# Fitting an antibody to the SAM domain of Plasmodium pTKL

The target is the SAM domain of the inactive protein tyrosine kinase pTKL from Plasmodium falciparum.

Target sequence: WSLREVIQWLMLCNVPVKWLISFYKNNITGDKLKYININTIRNELGIIAYGHAIKILQLIKNLQVM

Starting antibody Fv, numbered sequentially along VH and along VL: VH: QVQLVESGGGVVQPGRSLRLSCASSGFTSDFSVIHWVRQPPGKGLEWVAFIVPAIRITYYSDSVKGRFTISRDNSKNTVYLQMNSLRAEDTALYYCARDSDEYPDSNELLYWGQGTLVTVSS VL: EIVLTQSPSSLSASVQDRVTITCRASQVVDDFLAWFQQKPGKAPKLLIYAASNLQSGVPSRFRGSGSGTDFTLTISSLQPEDFATYYCQQHNTQASTFGGGTKVDIK

Predicted starting complex, target first:
């Protein structure tokens, strides 16, 4: 997936708008989604709320099952 | 010093169209989230839409989806709200507002304009 | 859509009173909740962001608390300039929503 396709997927997941900006600024392409973990989300993306970090991680894992 | 100025409001009949403008000055960033928020006279605030110009993302409230379109001038100084098929319930003072474009924990609606009044009546 | 219910819808208070306003969300919004003050004829002004953080330039008598679904704005000693309408706002989702507002009037 391109960066734009990742952003479009996040929009379909109804995530907060500033998360979209964080993924864009950090150039989180589809290839990089495989390597995202809780530390990446909190420390590099700046998404600190624990429930939100878990939500993102679950969304990414559900996508990768396909 | 960030300043936002809305314009384009007026009185129109139901079913007609208007285009609002939000001009920004003092700070311009492609990563800002620019919102439209409206307030019917004597009533509360209602979020309308946002745009993130740098990544060409728009999102609309269900009350306006399909009728309103938010866009940006290529000069990056002006955001537009094209309002089609206007209804009486769209009558409101329309504000544009933006964030500080800092980290995800920062506030979204820090800077506000003065508003532009749209009245939809027969 | 996440619905925010503010209580009370209006209240009357005297200068130096302690004022408490509540905001309850229909779904969890974590700490993506803000409080705004609006005076007649003026744009809203941000008071509190991320549930409990005081915006720069806002007097310390304003305090936000709560998380998840139940939030409170407290004014510890009401001043004459605090008579206004207050709104809570969530931005945990792309579709932002506001509470119905709480009008604080002079008793």
């Amino acid at each position: 997936w391109s960066l734009r396709e990742v952003i479009q997927w996040l929009m379909l997941c109804n995530v907060p708008v500033k998360w979209l900006i964080s993924f864009y600024k950090n150039n989180i392409t589809g290839d990089k989604l495989k390597y995202i973990n809780i530390n990446t989300i909190r420390n590099e993306l700046g998404i600190i709320a624990y429930g939100h970090a878990i939500k993102i991680l679950q969304l990414i894992k559900n996508l990768q099952v396909m | 010093q960030v300043q936002l100025v809305e314009s384009g409001g007026g009185v129109v009949q139901p079913g007609r169209s208007l285009r609002l403008s939000c001009a920004s000055s003092g700070f311009t960033s492609d990563f800002s989230v620019i919102h439209w928020v409206r307030q019917p006279p004597g009533k509360g605030l209602e979020w309308v839409a946002f745009i993130v110009p740098a990544i060409r993302i728009t999102y609309y409230s269900d009350s306006v989806k399909g009728r309103f379109t938010i866009s940006r001038d290529n000069s990056k100084n002006t955001v537009y709200l094209q309002m089609n098929s206007l209804r009486a319930e769209d009558t409101a003072l329309y504000y544009c507002a933006r964030d500080s474009d800092e980290y995800p924990d920062s506030n979204e609606l820090l800077y506000w304009g003065q508003g532009t009044l749209v009245t939809v009546s027969s | 859509e996440i619905v925010l219910t503010q209580s009370p819808s209006s209240l009357s208070a005297s200068v130096q009173d302690r004022v408490t306003i509540t905001c309850r969300a229909s779904q969890v919004v974590d700490d993506f909740l803000a409080w705004f003050q609006q005076k007649p004829g003026k744009a809203p002004k941000l008071l509190i962001y991320a549930a409990s953080n005081l915006q720069s330039g806002v007097p310390s008598r304003f305090r936000g608390s709560g998380s998840g679904t139940d939030f409170t704005l407290t004014i510890s000693s009401l001043q004459p300039e605090d008579f206004a309408t207050y709104y809570c706002q969530q931005h945990n989702t792309q579709a932002s929503t506001f509470g119905g507002g709480t009008k604080v009037d002079i008793k």

All structures and binding effects described here are inferred by computation, not observed in experiments.

## The heavy-chain loops and CDR-L3

Step 1. What does VH Y103D do in CDR-H3, where the tyrosine's backbone hydrogen-bonds to target K18?

Prediction: The mutation is expected to be neutral, so the starting design remains the template, the best design so far. Aspartate keeps the bond, and new ones form from VH D105 to target H52 and from the VL N92 backbone to target K55. A bond made through the backbone probably depends little on the side chain.

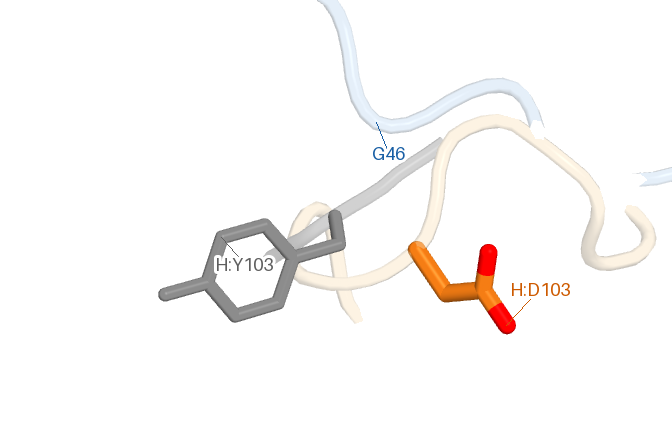
VH Y103D near target G46, with the old side chain in gray, the new one in orange and the target in blue. Only one of the repeated predictions is pictured each time, with dashes for its possible hydrogen bonds; a bond that most other predictions lack is treated as absent in the text.

Step 2. How do VH I57F and VL Q94Y fare together? In CDR-H2, the isoleucine rests against target M11. In CDR-L3, the glutamine lies against target N14 and hydrogen-bonds to the backbone of M11 and V15.

Prediction: The pair is computed to be neutral and is not kept. Phenylalanine adds contact with target L20, while tyrosine meets N14 and V15 and keeps the V15 bond. VL D31 gains a bond to target H52, but the M11 bond goes and VL T93 leaves N14. Gains and losses may cancel.

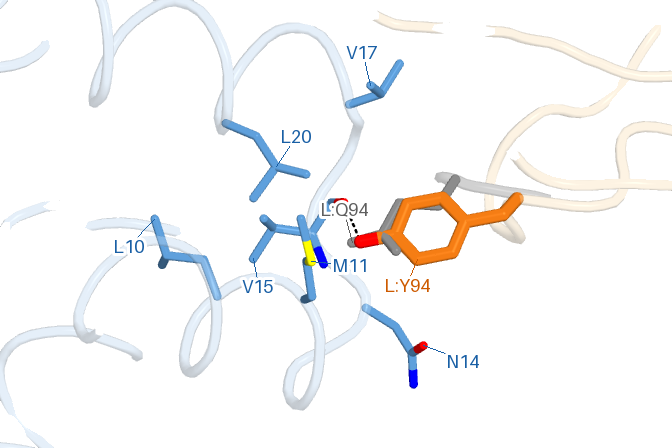
VL Q94Y among target L10, M11, N14, V15, V17 and L20.

Step 3. What about VH S106T, at a CDR-H3 serine that hydrogen-bonds to target K18?

Prediction: It is expected to be harmless but no improvement, leaving the template as it is. Threonine, which also carries a hydroxyl, preserves the bond, and VH P104 now meets K18 too. The extra methyl seems simply to be tolerated.

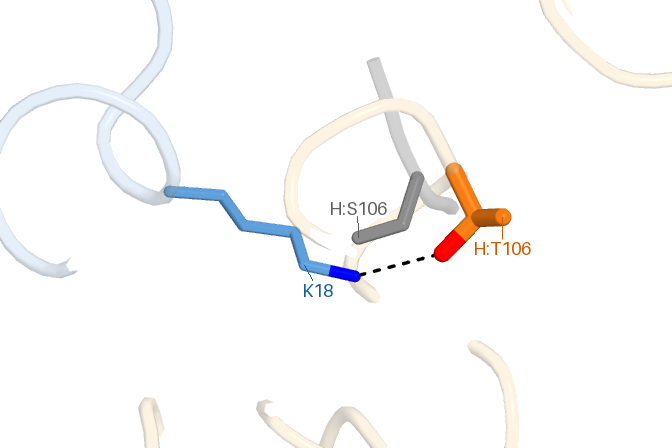
VH S106T beside target K18, with the old binder overlaid on the new pose.

Step 4. What happens with VH I57V and VL N92S? The isoleucine contacts target M11, while the CDR-L3 asparagine only grazes target V15 and P16.

Prediction: The calculation favors the pair, and both mutations enter the template. Valine still reaches M11, and serine brushes target N14, V15, P16 and K55. These light contacts do not explain the gain, and neither mutation can take the credit alone.

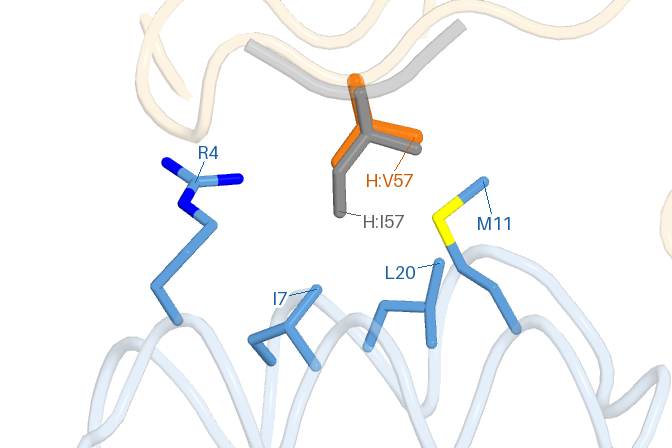
VH I57V with target R4, I7, M11 and L20.

## Around target V17, K18 and I21

Step 5. What follows from VH F50M with VH D99Q? The CDR-H2 phenylalanine sits against target V17, and the CDR-H3 aspartate forms a salt bridge with target K18.

Prediction: This combination is expected to hurt and is set aside. Methionine retains the V17 contact, but glutamine only skims V17 and K18. VH P104 also leaves target S22 and I47, and VL Q94 loses its backbone bond to N14. Giving up the ring, the charge or both could be responsible.

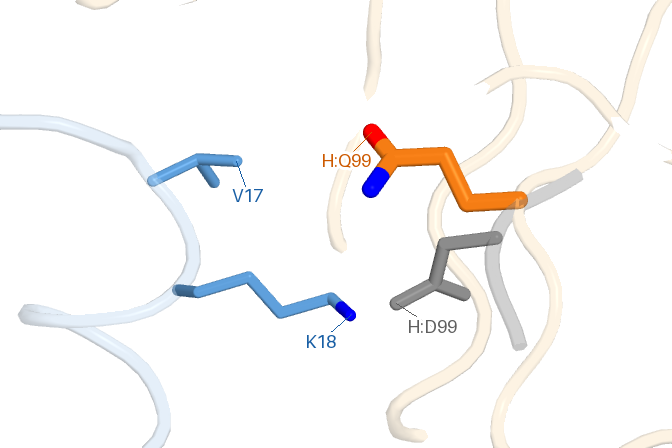
VH D99Q beside target V17 and K18.

Step 6. How does VH F31L affect CDR-H1, where the ring lies across target I21, Y24 and K25?

Prediction: The calculation is indifferent, so the phenylalanine stays. Leucine reaches the same residues, suggesting that a sizeable nonpolar side chain suffices without being aromatic.

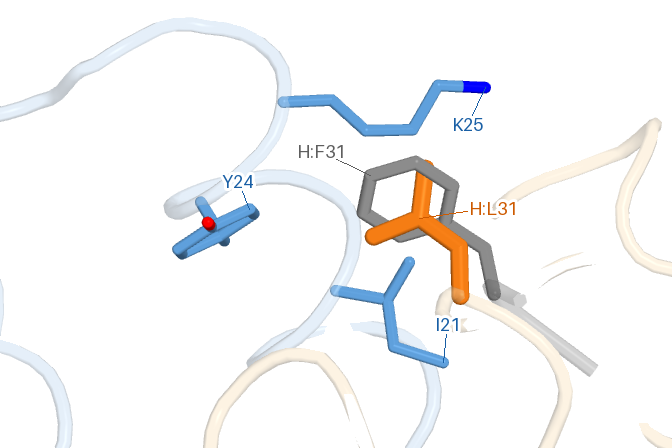
VH F31L against target I21, Y24 and K25.

Step 7. And VH F50T on its own, replacing the ring that meets target V17?

Prediction: The variant is expected to be a weaker binder and is dropped. Threonine makes no lasting contact with the target, although VL Q94 now touches V17. A short, partly polar side chain probably leaves this hydrophobic valine poorly covered.

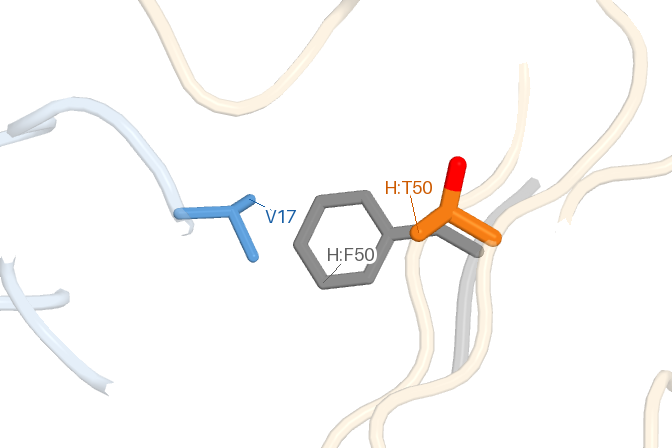
VH F50T and target V17.

## From target M11 to K18

Step 8. What comes of VH V57I with VH E102D? The valine touches target M11, while the CDR-H3 glutamate has no stable target contact.

Prediction: The pair is computed to be neutral, and the template stands. Isoleucine meets M11 as before, and aspartate stays clear of the target. Either branched residue seems acceptable here, which hints that VL N92S mattered in step 4 without establishing it.

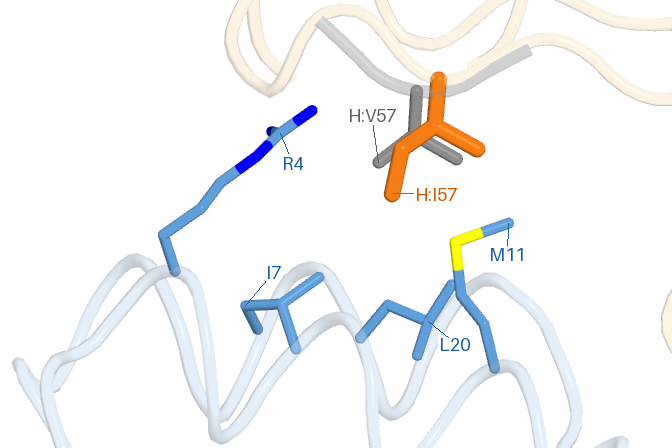
VH V57I with target R4, I7, M11 and L20.

Step 9. What is the effect of VL H91R, at a CDR-L3 histidine in faint contact with target P16?

Prediction: The mutation is predicted to be beneficial and joins the template. Arginine itself only brushes target P16 and V17, but the CDR-H3 contacts shift. The backbones of VH S100 and VH S106 now hydrogen-bond to target K18, and VH D105 bonds to target W19. Meanwhile VH D99 loses its salt bridge and VH P104 leaves target I47. The benefit is probably indirect, with arginine helping the neighboring loop settle differently.

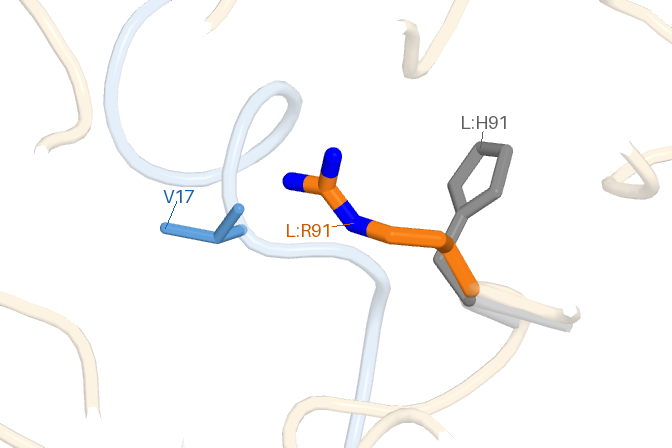
VL H91R near target V17.

Step 10. How does VH S106T fare now that the serine holds target K18 through its backbone?

Prediction: The computed effect is again neutral, and serine is retained. Threonine makes the same backbone bond, so its methyl apparently has little to add.

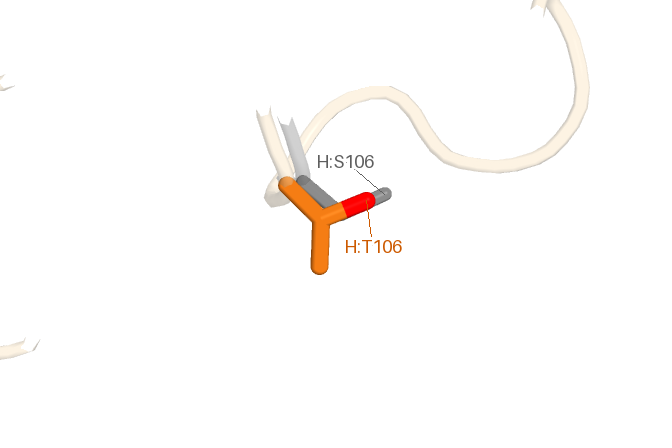
VH S106T, with no target residue near enough to be drawn.

## The target's L20 to K25 surface

Step 11. What do VH I55L and VH Y103F bring? The CDR-H2 isoleucine contacts target L20 and Y24, with its backbone bonded to target R4. The tyrosine now only grazes K18.

Prediction: Together they are expected neither to help nor to hurt, and are not adopted. Leucine preserves those interactions and adds target I21, while phenylalanine remains marginal. Both swaps are conservative, which probably explains the small response.

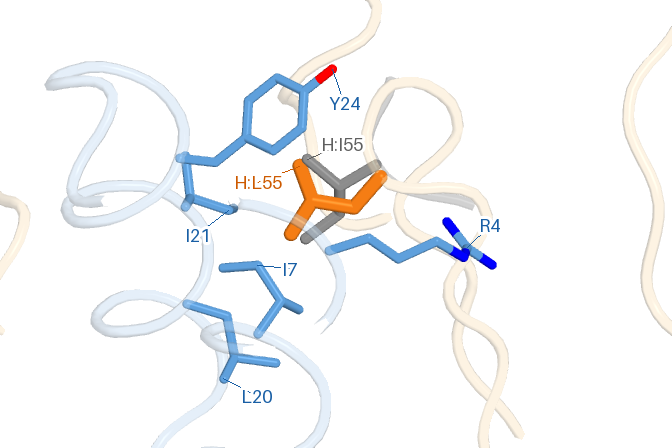
VH I55L among target R4, I7, L20, I21 and Y24.

Step 12. Where does VH F31H lead, changing the ring that covers target I21, Y24 and K25?

Prediction: The calculation disfavors it, so phenylalanine remains. Histidine keeps Y24 and K25 but loses I21, and the bond from VH D105 to target W19 disappears. Since leucine was tolerated, nonpolar coverage of I21 seems to matter more than having a ring.

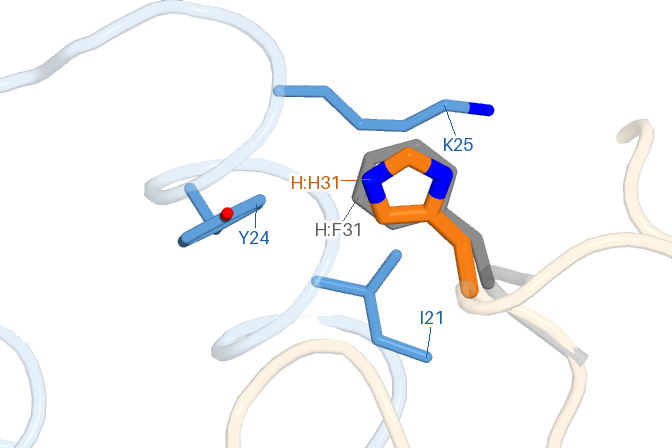
VH F31H beside target I21, Y24 and K25.

## The light-chain loops and CDR-H3

Step 13. What results from VL F32I with VL R91W? The CDR-L1 phenylalanine nestles against target P16, W19 and H52, while the arginine lightly meets P16 and V17.

Prediction: The pair is expected to be harmful and is discarded. Isoleucine loses W19, and tryptophan presses against V17 and K18. The VH D99 salt bridge returns, along with backbone bonds from VH Y103 to target K18 and from VL D30 to H52. However, the bonds from VH S100 to K18, VH D105 to W19 and VL D31 to H52 vanish. Much of step 9's arrangement is undone, a plausible cause, though the mutations' effects cannot be separated.

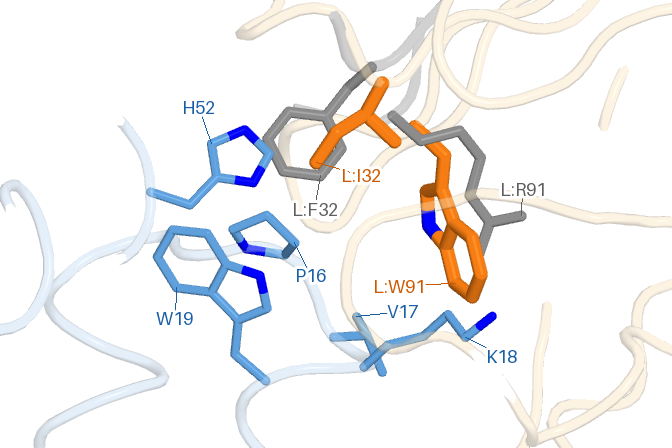
VL F32I and VL R91W with target P16, V17, K18, W19 and H52.

Step 14. What does VL Q94L do? The glutamine touches target M11, hydrogen-bonds to the backbone of M11 and V15, and bonds to N14 through its own backbone.

Prediction: This variant is expected to be a stronger binder and becomes the template. Leucine gives up the side-chain bonds, keeps the backbone bond to N14, and fits against M11, N14 and V17. VH Y59 also meets M11, though VH R56 comes close to the like-charged target R4. This largely greasy patch seems to suit a compact nonpolar side chain. The bulkier tyrosine brought no gain in step 2, albeit alongside another mutation.

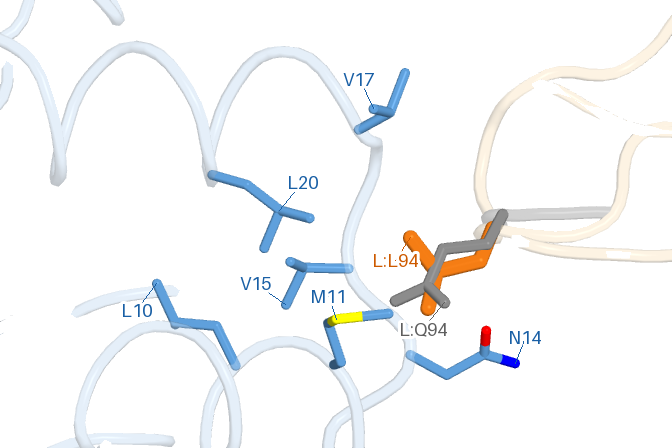
VL Q94L among target L10, M11, N14, V15, V17 and L20.

Step 15. How do VH D99S and VH S106T behave together? The aspartate rests against target K18, and the serine's backbone hydrogen-bonds to it.

Prediction: The combination is computed to be deleterious, and the template is unchanged. The new serine has no persistent target contact, and threonine only skims K18. VH D105 loses its bonds to target W19 and H52, while the close approach of VH R56 to target R4 is relieved. VH S106T alone was neutral on earlier templates, so VH D99S is the likelier cause. The aspartate may support the loop even without a salt bridge.

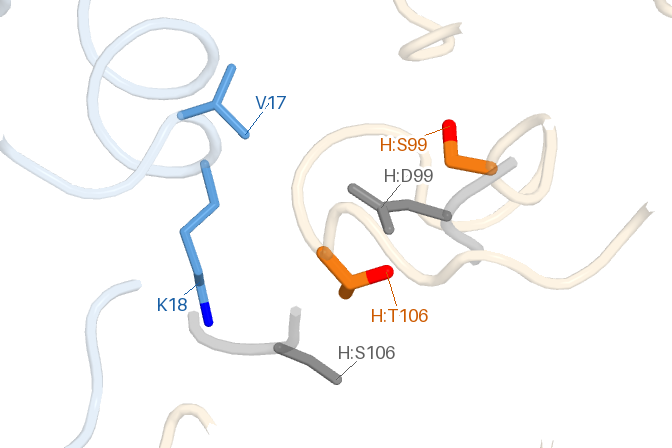
VH D99S and VH S106T near target V17 and K18.

## The whole interface

The best design comes from step 14 and carries VH I57V, VL H91R, VL N92S and VL Q94L. It is predicted to bind far better than the starting design, with moderate confidence in the modelled interface.

Final sequence: VH: QVQLVESGGGVVQPGRSLRLSCASSGFTSDFSVIHWVRQPPGKGLEWVAFIVPAIRVTYYSDSVKGRFTISRDNSKNTVYLQMNSLRAEDTALYYCARDSDEYPDSNELLYWGQGTLVTVSS VL: EIVLTQSPSSLSASVQDRVTITCRASQVVDDFLAWFQQKPGKAPKLLIYAASNLQSGVPSRFRGSGSGTDFTLTISSLQPEDFATYYCQQRSTLASTFGGGTKVDIK

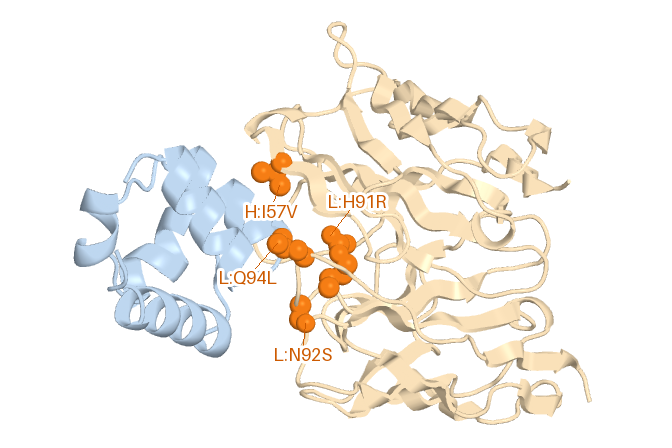
The final complex, with the target in pale blue, the antibody in pale orange and the mutated side chains as orange spheres.

The predictions favor nonpolar coverage of the target's hydrophobic patches. Target M11 and V17 suit leucine at VL 94, supported by valine or isoleucine at VH 57 and phenylalanine at VH 50. Target I21 and Y24 take phenylalanine or leucine at VH 31, with a branched hydrophobe at VH 55.

Around target K18, W19 and H52, the calculations favor a hydrogen-bonding CDR-H3, with backbone bonds to K18 and VH D105 reaching W19 and H52. Arginine at VL 91 appears to promote this arrangement. VH D99 and VL F32 look worth keeping, and VL S92 belongs to a favored pair, though none was changed in isolation. VH 103 and VH 106 tolerate the substitutions tried alone.

The predictions argue against a small polar residue at VH 50, histidine at VH 31, and combinations that strip the acid from VH 99 or loosen the hold on target W19, even when they restore a salt bridge.